Interviewer: The target is an exosome protein from Candidatus Woesearchaeota, or possibly one domain of it: MLEEMKLHNVEIRVFCKPEDNLEKVKNGLLSLVPFDLSKEKIRLNQKNTFGFNEKKIVILSIKLDKQRHVNQFLEKLCNDLTQEQKELIKKQAESRLDNEMLFYLRFDKNKLINETRLWLTDKGDCYHIKLSIASFPRTREKALECVRSIF

The starting design is a 93-residue minibinder: GIAMHLELAEQAEEFRKTFKDDSAKLKELIAALKAAKTFEEAKKILRAIKRELKAWVESKNASPSSTEADQYKIQEPFDLLEAKIDIFINSDD

Where do they meet?

Designer: The binder's fourth helix lies across the target's strands. One end meets target S95, R96, Y104 and R106, the middle crosses R13 and F15, and the other end reaches a hydrophobic patch around F50, F52 and I57. Every structure and effect on binding described here comes from computer prediction, not experiment.

Interviewer: Each mutant is compared with the baseline, the best design so far. What do D79L, I87M and D92T do together?

Designer: The predicted effect is strongly negative. Leucine 79 cannot keep the hydrogen bond to the backbone of target D125. Methionine 87 loses target P18, F50 and I57, and threonine 92 lets go of N53. The binder's first and third helices also lose touch with the hydrophobic patch.

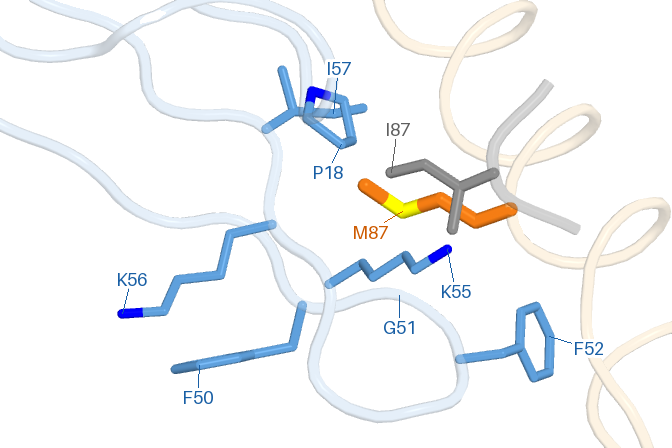
I87M near target P18, F50, F52 and I57, with the old side chain gray, the new one orange and target residues blue. Only one of the repeated predictions is pictured each time, with dashes for its possible hydrogen bonds; the discussion ignores those that don't recur across predictions.

Interviewer: And D92T alone, in the binder's tail?

Designer: The predicted effect is neutral, so the baseline stays. Both residues hydrogen-bond to target N53 through their backbone, which probably makes the side chain unimportant.

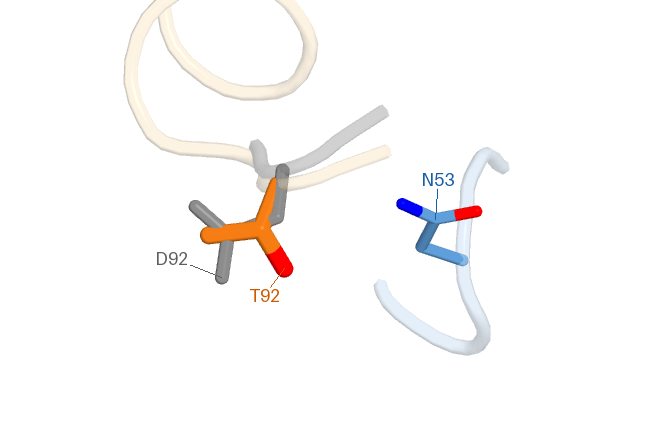
D92T beside target N53.

Interviewer: What about E76D, I87V and N90Q, all on the fourth helix?

Designer: Their predicted effect is negative. The shorter aspartate keeps the salt bridge to target R13 but no longer reaches F15. Valine retains most of the isoleucine's contacts, and glutamine keeps the backbone hydrogen bond to target K55. Lost packing at binder position 76 may contribute, but it is not isolated.

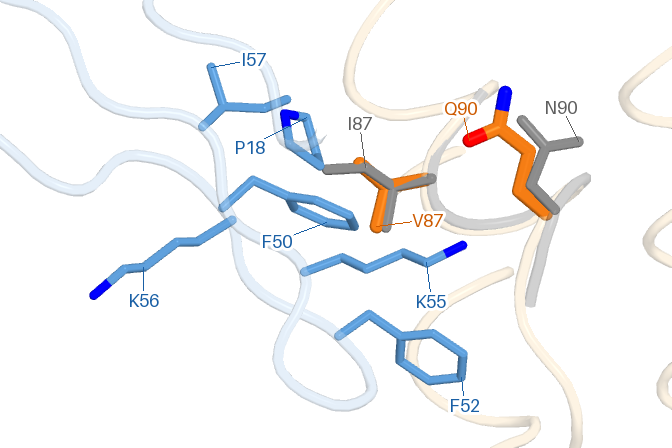
I87V and N90Q with target F50, F52, K55 and I57.

Interviewer: What happens with just I87F?

Designer: It has a strongly negative predicted effect. The ring touches target G51 but gives up K56 and I57. Binder F39 and F88 also lose target F52, suggesting that the extra bulk unsettles the neighboring packing.

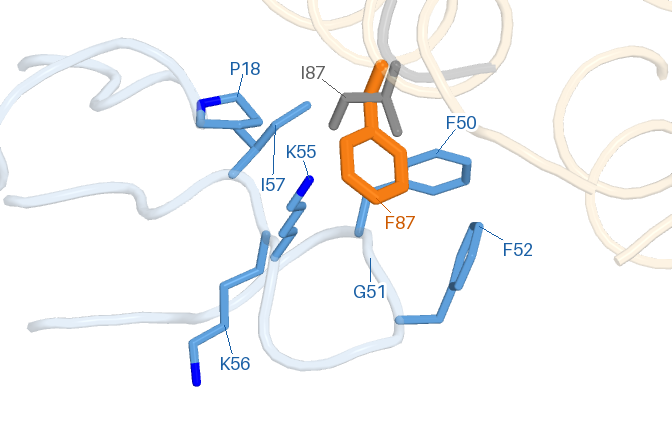
I87F among target F50, G51, F52 and I57.

Interviewer: How about L8K on the first helix, with Y72W and A83E on the fourth?

Designer: The predicted effect is strongly negative, and the binder cannot be placed reliably. In the baseline, L8 touches target F50, Y72 rests against target Y104, R106 and H128, and A83 meets target K17 and I57. Added charge or bulk could disturb any of these.

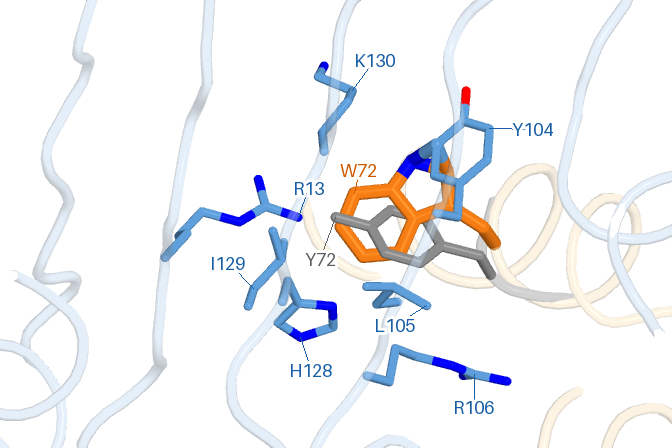
Y72W near target Y104, R106 and H128.

Interviewer: And E68Y, E76S and I87Y?

Designer: Again the predicted effect is strongly negative, with no dependable model of the complex. The replacements remove the glutamates that pair with target R96, R106 and R13, and put a ring at binder position 87. Their contributions cannot be separated.

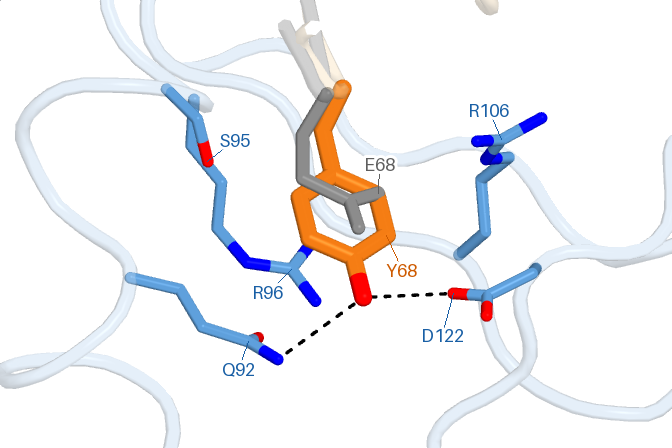
E68Y near target S95, R96 and R106.

Interviewer: What of A69Q, K73L and Q75E, early in the fourth helix?

Designer: This mutant's predicted effect is strongly negative, and its placement is uncertain. Binder A69 normally sits against target R96 and Y104, where glutamine may not fit. Leucine also cannot replace the salt bridge from binder K73 to target D98.

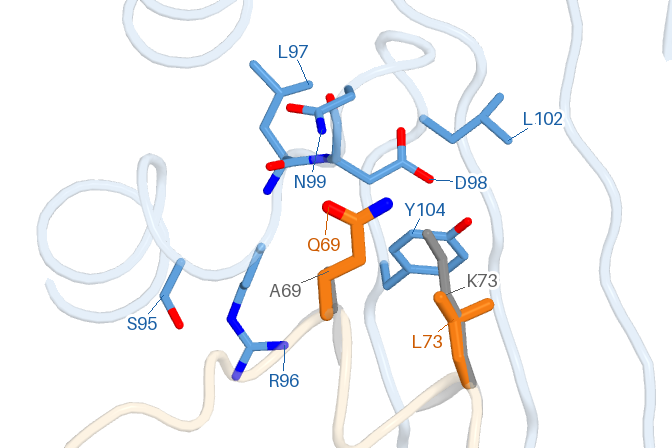
A69Q and K73L, laid onto the baseline pose, near target R96, D98 and Y104.

Interviewer: How do E76Y, K84D and S91A fare?

Designer: The predicted effect is strongly negative, and no trustworthy arrangement emerges. Tyrosine removes the charge facing target R13, while aspartate replaces a long lysine that lies against target F50 and I57. Either could hurt, as could altering the serine beside target F52.

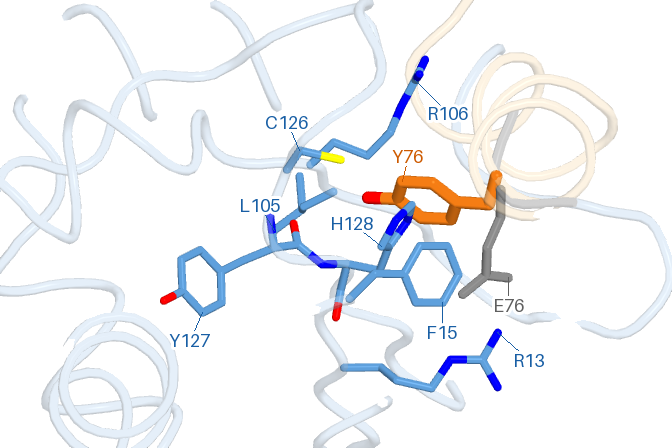
E76Y, laid onto the baseline pose, near target R13, F15 and H128.

Interviewer: What about E68L, Y72H and I87V?

Designer: The predicted effect is positive, and all three enter the baseline. Leucine 68 gives up the salt bridges to target R96 and R106, but keeps its backbone hydrogen bonds to S95 and adds packing against Q92. Histidine 72 retains target Y104 and R106 while losing H128. Valine 87 still fits the hydrophobic patch. Packing may serve as well as charge at binder position 68, but no single replacement can take the credit.

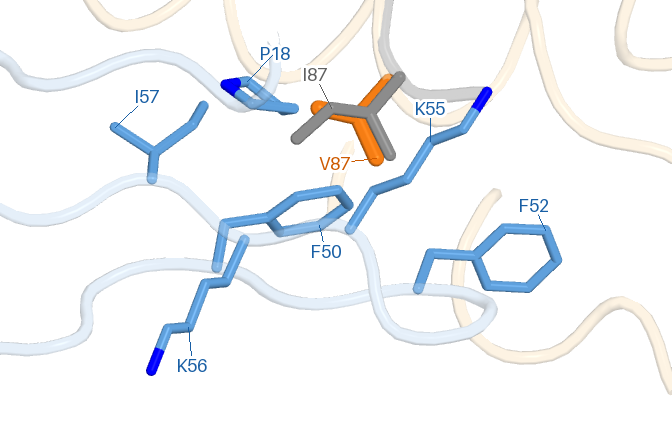
I87V among target P18, F50, F52 and I57.

Interviewer: From that baseline, what does E76Q do?

Designer: Its predicted effect is neutral, and it is not kept. Glutamine loses the salt bridge to target R13 but still lies against F15 and H128. Reach may therefore matter more than charge here.

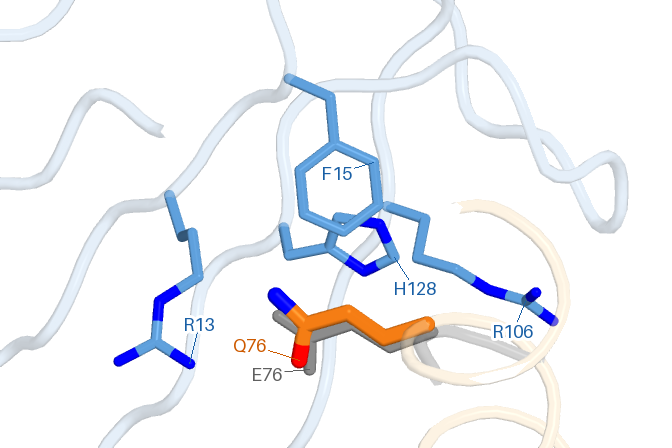
E76Q with target R13, F15 and H128.

Interviewer: And S91K, in the tail?

Designer: The prediction is essentially unchanged, so serine stays. Lysine keeps contact with target F52 and gains a backbone hydrogen bond to K55, while binder D92 loses its bond to target N53. These may cancel.

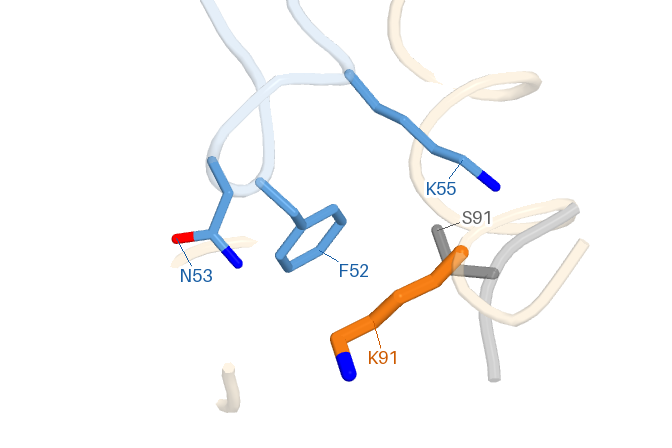
S91K beside target F52, N53 and K55.

Interviewer: What about its neighbor, N90R?

Designer: The predicted effect is neutral here too, and asparagine remains. Arginine preserves the backbone hydrogen bond to target K55 and adds a salt bridge to E19. At the edge of an interface, water may compete away the benefit of such a pair.

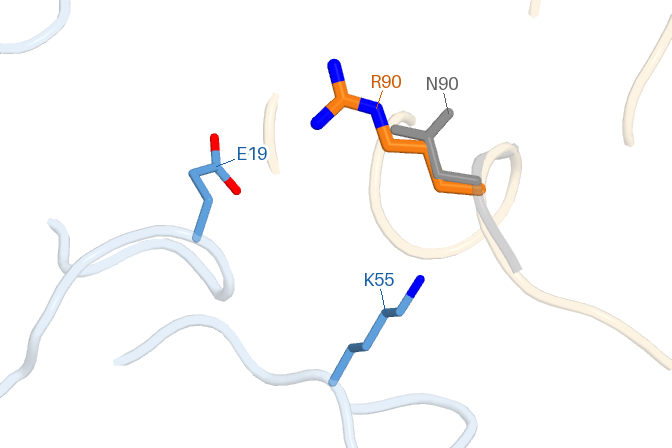
N90R with target E19 and K55.

Interviewer: What comes of M4F, L68I and A69L?

Designer: A negative predicted effect. Binder positions 68 and 69 both lose their backbone hydrogen bonds to target S95, and binder K73 loses its salt bridge to target D98. On the first helix, phenylalanine 4 trades target F50 for G51. Bulk at 69 or branching at 68 may push the start of the fourth helix away.

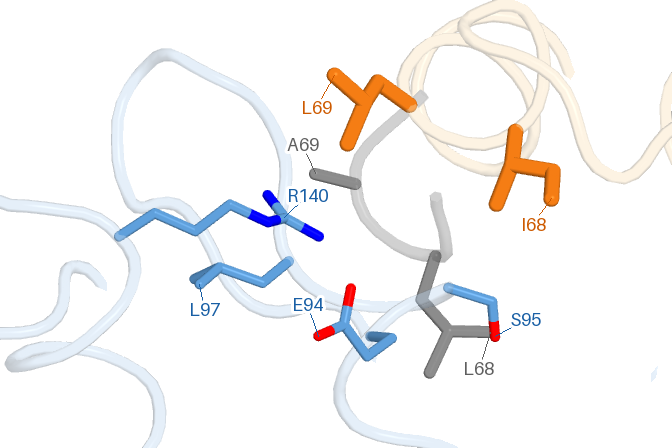
A69L and L68I near target E94, S95, L97 and R140, with the old binder laid onto the new pose.

Interviewer: And L68A, E76Q and L80I?

Designer: The predicted effect is negative. Alanine keeps the backbone bonds to target S95 but loses Q92, and binder N90 loses its bond to target K55. Glutamine adds hydrogen bonds to target G124 and H128, and isoleucine touches I59 as well as F15. Since E76Q alone is neutral, suspicion falls on the other two replacements or the combination.

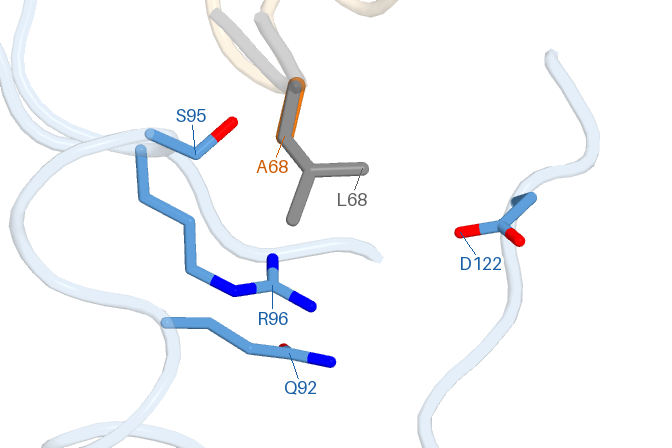
L68A near target Q92, S95 and R96.

Interviewer: What does K84M do, later in the fourth helix?

Designer: The predicted effect is neutral, so lysine stays. Methionine keeps target F50 and I57 and adds T49. Lysine's hydrocarbon stem probably does much the same job.

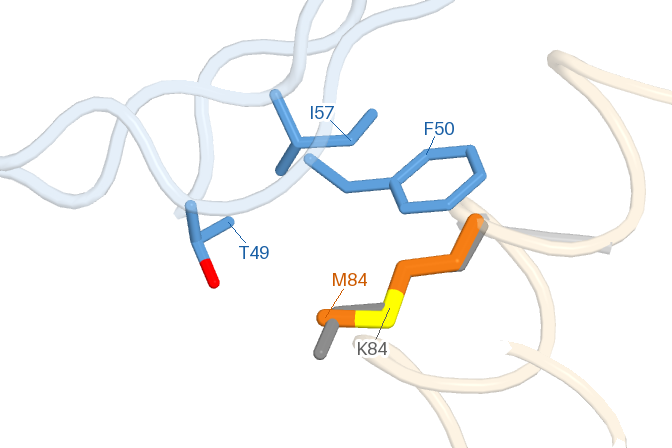
K84M beside target T49, F50 and I57.

Interviewer: How about A69R, D79P and A83L?

Designer: Together they have a strongly negative predicted effect, leaving the binder's position unresolved. Both alanines, one against target Y104 and the other against I57, become much larger. Proline could also distort the helix where it crosses target F15.

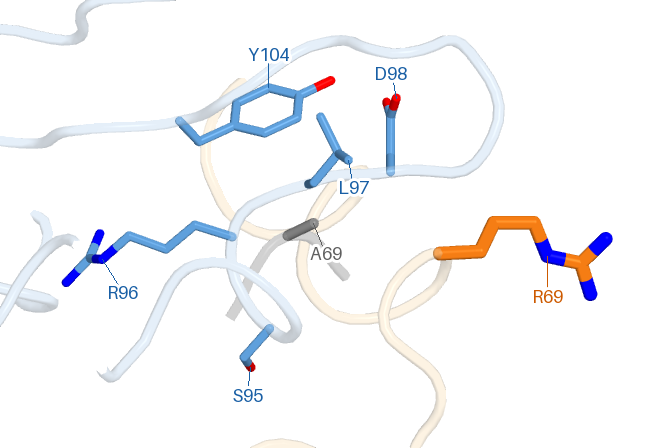
A69R, laid onto the baseline pose, near target S95, R96, D98 and Y104.

Interviewer: And Q75D, in the middle of that helix?

Designer: The predicted effect is positive, and this mutant becomes the baseline. Glutamine only grazes target R106, whereas aspartate rests against it and forms a salt bridge, the likely source of the gain. Binder H72 also gains a hydrogen bond to target H128. Binder D79 pairs with target K17, although it comes close to the like charge of D125.

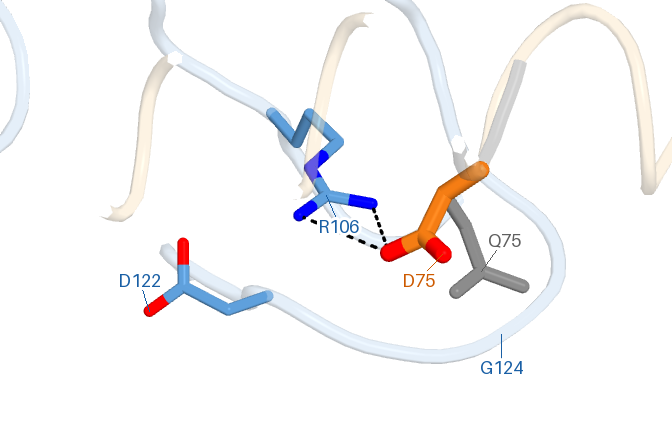
Q75D with target R106, D122 and G124.

Interviewer: Which design is best overall?

Designer: That one, which carries E68L, Y72H, Q75D and I87V and has a confidently predicted interface: GIAMHLELAEQAEEFRKTFKDDSAKLKELIAALKAAKTFEEAKKILRAIKRELKAWVESKNASPSSTLADQHKIDEPFDLLEAKIDVFINSDD

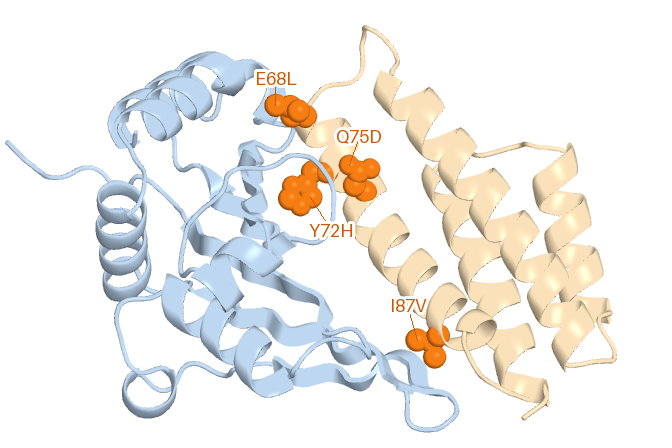
The final complex, with the target pale blue, the binder pale orange and side chains that differ from the start as orange spheres.

Interviewer: So what does this target want from a binder?

Designer: The predictions favor a helix seated closely at both ends. At one end, binder positions 68 and 69 make backbone hydrogen bonds to target S95, with leucine and a small alanine as the preferred pair. At the other, position 87 suits a compact, beta-branched valine or isoleucine against target F50, F52 and I57, supported by binder M4, L8 and F39.

Between them, the predictions favor aspartate at 75 facing target R106. The best design also has histidine 72 against target Y104 and H128, and lysine 73 paired with target D98. Binder position 76 accepts glutamate or glutamine, both long enough to reach target F15, and 84 accepts lysine or methionine. The single replacements at 90 to 92 make little difference.

The clearest thing to avoid is an aromatic ring at binder position 87. Bulky residues at 69 or 83 and proline within the helix also look unfavorable in the predictions, though that evidence comes only from combined replacements.